# Reading the interface between a minibinder and VapC

The target is the ribonuclease VapC from Actinomycetota: MIVADTTVWVDFLRGREAPHVVELTSLIAEDAGIALTDVILAEVLQGLRTDQEARRLERQLRAFDILRLRDLQDFTRAAALYRAARSKGHTIRRTLDCLIASVCIRERVPILHNDADFDRLAVTTDLLVHEPGATVADG

The starting design is a 73-residue minibinder: MSKYQKAKRRIRRALREYRRLYGVGNDPTADQFEDFLIAYFKREGDSEDKIEELIKIYQLIAFALGPNLFRRL

The predicted pose of the binder on its target:
Amino acid sequence: MIVADTTVWVDFLRGREAPHVVELTSLIAEDAGIALTDVILAEVLQGLRTDQEARRLERQLRAFDILRLRDLQDFTRAAALYRAARSKGHTIRRTLDCLIASVCIRERVPILHNDADFDRLAVTTDLLVHEPGATVADG
Amino acid sequence: MSKYQKAKRRIRRALREYRRLYGVGNDPTADQFEDFLIAYFKREGDSEDKIEELIKIYQLIAFALGPNLFRRL
């Protein structure tokens, strides 16, 4: 199972040609496990112009696994992740990235992304990163 | 299985039926196959809400795979 971050979904929907978009396309083409978090769903939908577009995309994205924030431990873990990165000299730009990472760590699920915050978290915490091209295609 | 994997299996089954009816090498356009899918799922007894859900998933797959839709589906 792989979580695709907001940056991956946004670039995919814009039709951008980039390694992380090619990887998401391969996961969609294969029977690979694709997931989002509830925070990622919110961030992708907030970027749309109309309620109609948001409802259409929500229906599509809800076909994948949605990993949820569950209890206060997810939030305190997110805060600890932020402090761990800062203690190693890395400032996380977006607090929501720590909430996303908290869920990914709890579930032991790697994240596919194009956001330096997740690389900073991966070198300072237990966050796993899925690199483009690391997925073996099912034939 | 996720909703996506289940939907994709059903859409693949519909493509096999299309090819059985019209011949291998006579694949439709993405829009023509959408119309075929609507009729196919109606015959399967799916509700209007379920058909709309399945068609939204098909549209995502078609967007992702582009000109390779029927080769990779």

The site is mostly helical. Target F12, L13, T25, I28, A29, A63 and F64 offer a largely nonpolar surface, while target R56, R59, Q60 and D31 supply charged and polar groups. The binder meets it with its first and third helices.

All structures and changes in binding here come from prediction, not measurement. Each step alters the working design, the best binder so far, and is compared with it. Residues belong to the binder unless marked as the target's.

## 1. S2T+F63K

Does S2T+F63K make the binder stick better? No, predicted binding is much worse. S2, in a loop, only grazes target A63 and D65, while F63, in helix 3, rests against target F12 and L13. The variant cannot be placed reliably, so its new contacts are unknown. Neither substitution is kept.

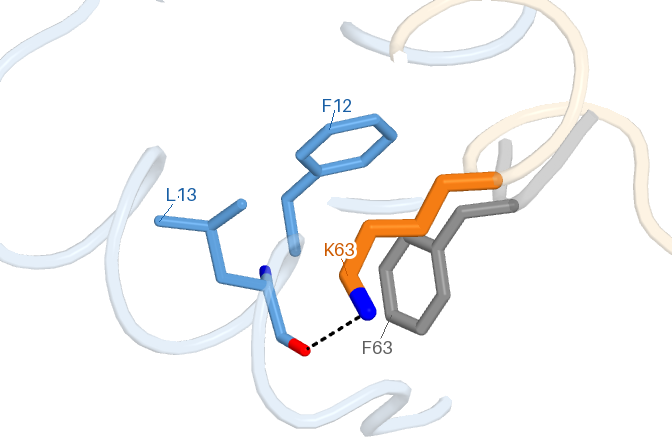
F63K beside target F12 and L13, with the old side chain in gray, the new one in orange and target residues in blue. In every panel, a dashed line is a polar contact in that particular model; a bond that most other predictions lack is treated as absent in the text.

## 2. S2W+L65R+R72Y

Is S2W+L65R+R72Y enhancing, neutral or detrimental? Strongly detrimental, by prediction. L65 lies against target A29, and loop residue R72 brushes target T25, S26 and A29. Arginine may suit that nonpolar contact poorly, but with three changes and no dependable bound structure, the cause stays open. All are dropped.

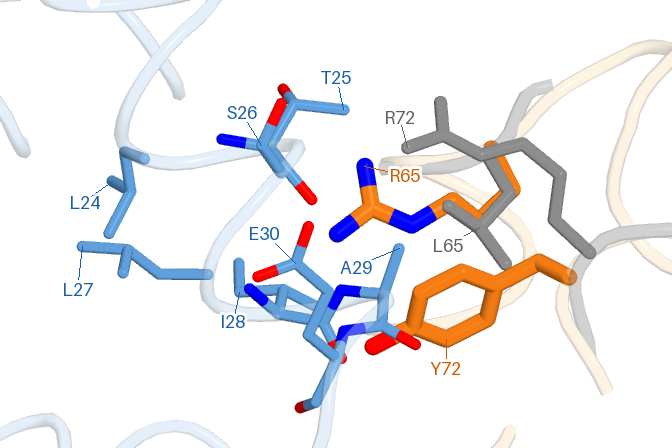
L65R and R72Y laid onto the earlier design's pose, near target T25, S26 and A29.

## 3. S2W

Is S2W alone a help, a hindrance or neither? A large predicted hindrance, and it is discarded. The model no longer settles on a binding position. Tryptophan may be too bulky beside target A63 and D65, though serine's faint contacts do little to explain such a loss.

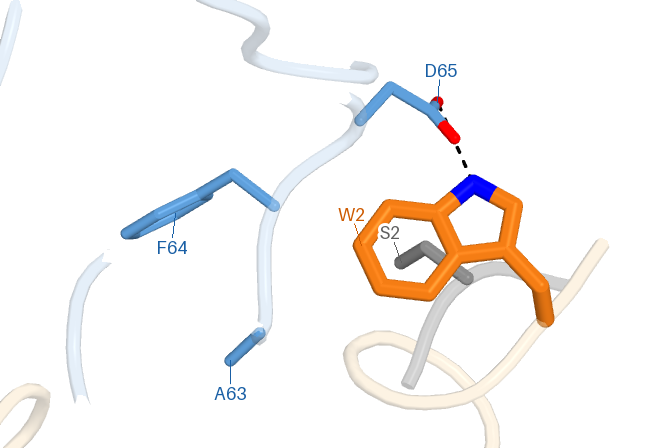
S2W near target A63, F64 and D65.

## 4. K3L+R12H+F63M

How does K3L+R12H+F63M change engagement with the target? It is predicted to weaken it sharply, so the set is dropped. It replaces K3 against target A63, the R12 salt bridge to target D31, and the ring facing target F12 and L13. No trustworthy complex emerges to show which matters.

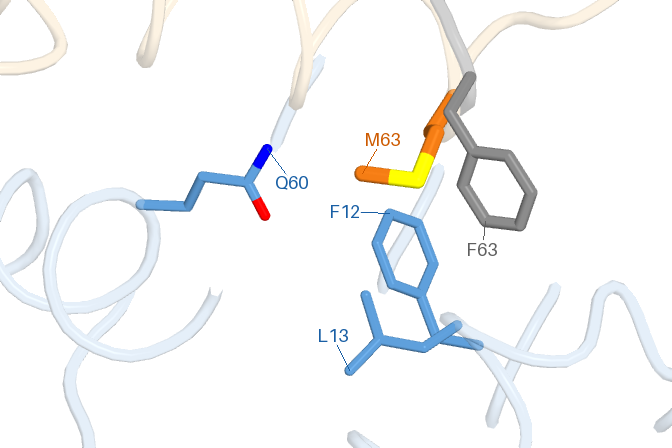
F63M near target F12, L13 and Q60.

## 5. R12L+E52K+L60V

Would R12L+E52K+L60V improve binding? No, the modelled binding is far poorer, and we keep none of it. R12 and E52 form salt bridges with target D31 and R59, and L60 nestles against target F12, Q60 and F64. Lysine might repel target R59 and valine might fall short, but the variant's placement is too uncertain to tell.

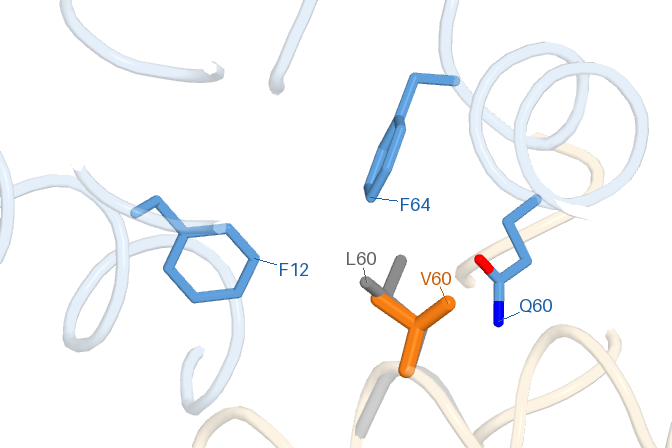
L60V laid onto the earlier design's pose, with target F12, Q60 and F64.

## 6. E52M+L60I

How should we classify E52M+L60I? As very detrimental to predicted affinity, so it is rejected. Methionine cannot pair by charge with target R59, and isoleucine branches closer to the backbone than leucine, which could spoil the fit against target F12 and F64. Without a reliable complex, neither can be singled out.

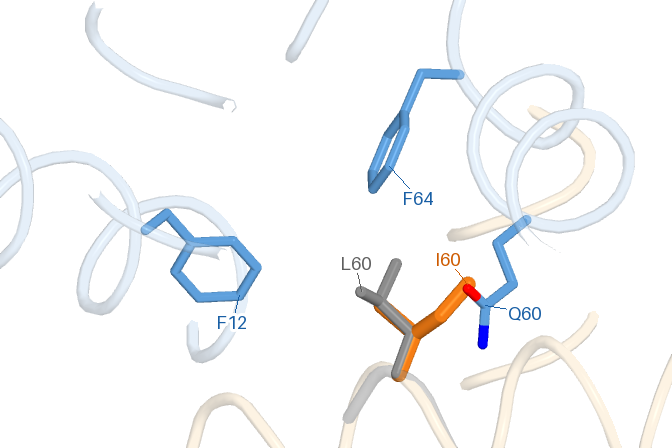
L60I laid onto the earlier design's pose, among target F12, Q60 and F64.

## 7. F63K

What is the verdict on F63K by itself? A major hindrance in the prediction, with no settled binding position, and it is set aside. In this background, the binder may depend on the ring's nonpolar contact with target F12 and L13, or tolerate an added positive charge poorly.

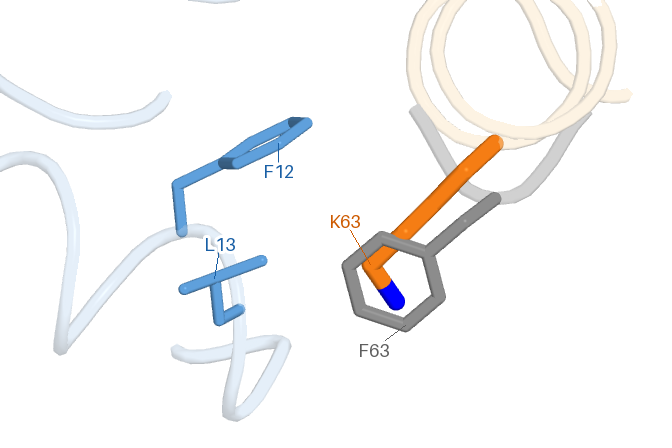
F63K next to target F12 and L13.

## 8. K3R+I57L

What does K3R+I57L do to engagement? Computed engagement falls steeply, and the pair is dropped. Both original residues touch target A63, from helices 1 and 3. The substitutions preserve charge and hydrophobicity, yet the binder cannot be positioned with confidence. The known contacts do not explain why.

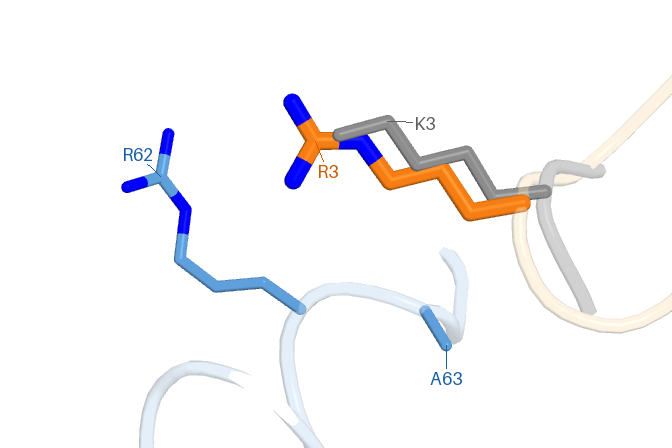
K3R beside target R62 and A63.

## 9. Q5I+L60Y+A64G

Does Q5I+L60Y+A64G tighten binding? No, it is expected to bind much worse and is not retained. Isoleucine cannot reproduce the Q5 hydrogen bond to the target D31 backbone, tyrosine adds bulk at position 60, and glycine removes the methyl group touching target F12 and I28. Any could contribute, and no credible bound structure separates them.

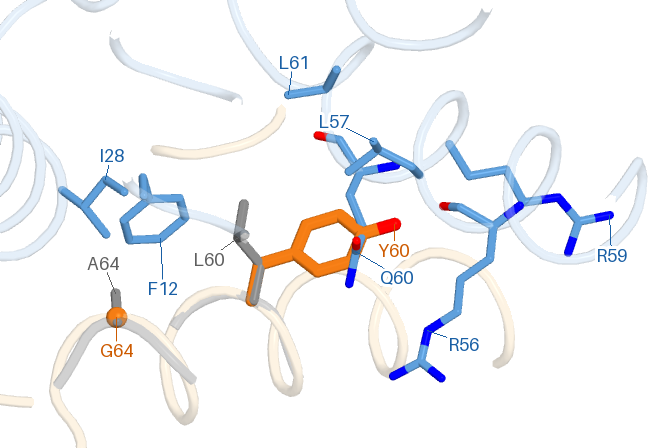
L60Y and A64G laid onto the earlier design's pose, near target F12, I28 and Q60.

## 10. K8S+R12A

Would you call K8S+R12A enhancing, neutral or detrimental? It is predicted to be severely detrimental and is discarded. K8 hydrogen-bonds to the backbone of target I28 and A29, and R12 pairs with target D31. The short replacements probably cannot reach these partners, although the variant's own placement is unresolved.

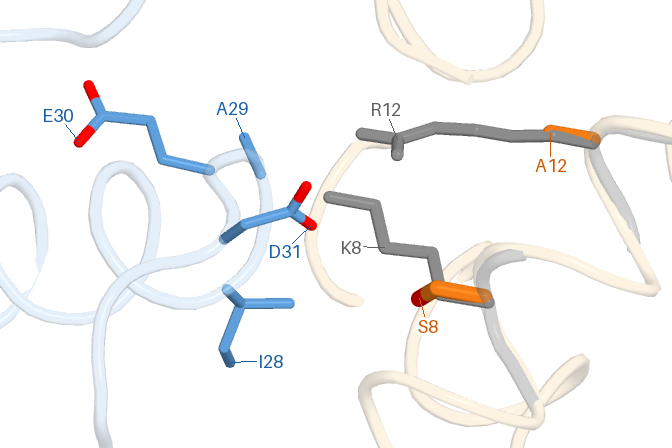
K8S and R12A laid onto the earlier design's pose, near target I28, A29 and D31.

## 11. F63L+R72E

Does F63L+R72E help or hinder? It greatly hinders predicted binding, so the starting sequence remains the working design. Leucine offers target F12 and L13 a smaller nonpolar group, while glutamate reverses a charge at the interface's fringe. With no clear bound arrangement, their effects cannot be separated.

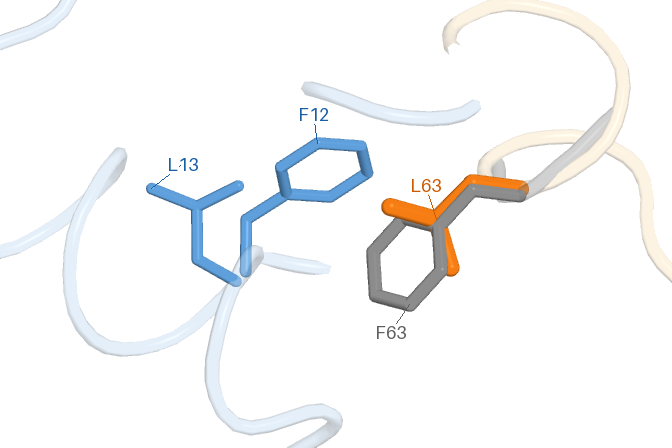
F63L laid onto the earlier design's pose, beside target F12 and L13.

## 12. S2T+K56A+F63K

How does S2T+K56A+F63K affect engagement? It strengthens predicted engagement and becomes the working design. T2 grazes the target as serine did. K63 touches target F12 and L13 and adds a hydrogen bond to the target L13 backbone. A56 keeps the backbone hydrogen bond to target Q60, but the positive charge that K56 held close to target R56 is gone.

This variant differs from step 1 only by K56A, so that substitution makes the difference in this background, probably by relieving repulsion. Whether the other two add anything is unknown.

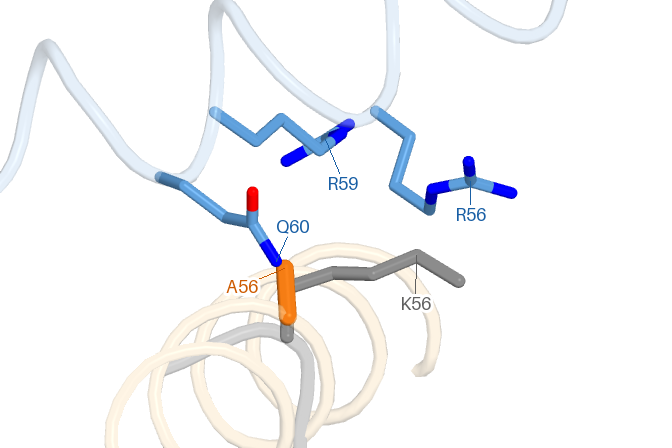
K56A near target R56, R59 and Q60.

## 13. K3I+E52L

Does K3I+E52L make the binder hold on better? Yes, predicted binding improves, and both are carried forward. I3 still rests on target A63, though the backbone hydrogen bond made by K3 is absent here. L52 stays against target R59 without the salt bridge, and R12 loses its bridge to target D31.

Nonpolar contact with alanine and with arginine's hydrocarbon stem may outweigh those losses, but neither substitution is tested alone.

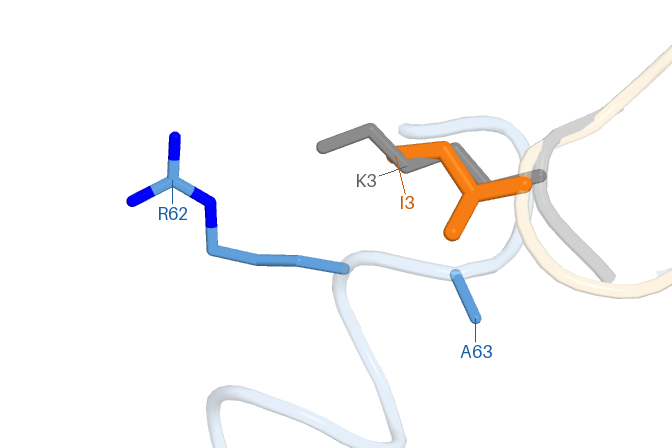
K3I alongside target R62 and A63.

## 14. Y4H+K63Q+A64E

Which class fits Y4H+K63Q+A64E? Heavily detrimental, the prediction says, so the working design stands. Y4 touches target I28, A63 and F64 and hydrogen-bonds to the target I28 backbone, which shorter histidine may not reach. Glutamine replaces the lysine beside target L13, and glutamate brings charge toward nonpolar target F12 and I28. These remain possibilities, since the variant cannot be reliably placed.

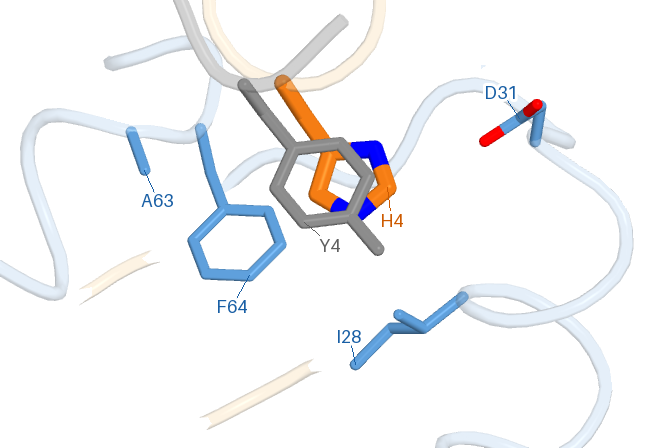
Y4H with target I28, D31, A63 and F64.

## 15. L52V+A64M+L65D

Is L52V+A64M+L65D a help or a hindrance? A substantial predicted hindrance, and it is not kept. V52 still touches target R59, and M64 reaches target T25 as well as F12 and I28, but D65 loses leucine's hold on target A29.

Elsewhere, Q5 gains contact with target D31, while Y4 loses its hydrogen bond to the target I28 backbone and K8 loses its bonds to target A29 and D31. Methionine's bulk or aspartate's charge may disturb the seating of helix 1.

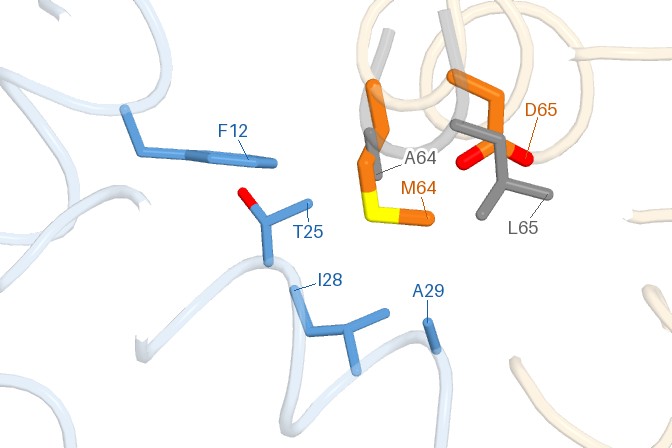
A64M and L65D near target F12, T25, I28 and A29.

## 16. A64V

How does A64V change engagement? It strengthens it in the model and is kept. Alanine touches target F12 and I28, and valine extends that contact to target T25 and A29. K63 gives up its contact and hydrogen bond with target L13, so the gain plausibly comes from filling this largely nonpolar hollow better.

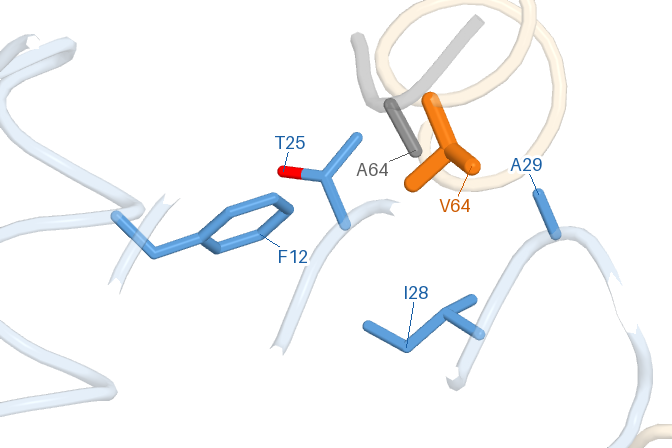
A64V among target F12, T25, I28 and A29.

## What the predictions favor

The best design carries S2T+K3I+E52L+K56A+F63K+A64V. It is predicted to bind far better than the start, with a confidently modelled interface.

Its sequence is: MTIYQKAKRRIRRALREYRRLYGVGNDPTADQFEDFLIAYFKREGDSEDKILELIAIYQLIAKVLGPNLFRRL

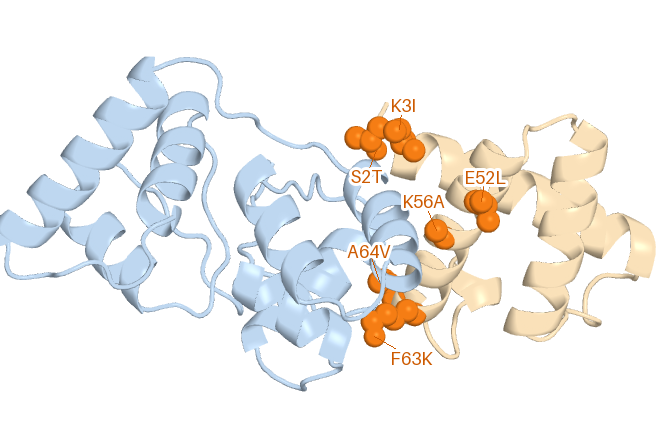
The final complex, with the target pale blue, the binder pale orange and side chains that differ from the start as orange spheres.

The predictions favor a nonpolar core on helix 3: L60 against target F12 and F64, compact V64 among target F12, T25, I28 and A29, and L65 on target A29. I57 joins I3 over target A63. Position 63 accepts lysine against target F12 in designs that also carry K56A.

On helix 1, they favor keeping Y4, whose ring and hydroxyl engage target I28, and long, positive K8, which reaches the target A29 backbone and target D31. Beside target R56 and R59, uncharged side chains fare well: small A56, nonpolar L52, and Q59, which hydrogen-bonds to target R56. The salt bridges from E52 and R12 appear dispensable.

The clearest things to avoid are positive charge at position 56, tryptophan at position 2, and F63K while K56 remains. Replacing L60 or putting charge at 64 or 65 also accompanies large predicted losses, though only in combination with other substitutions.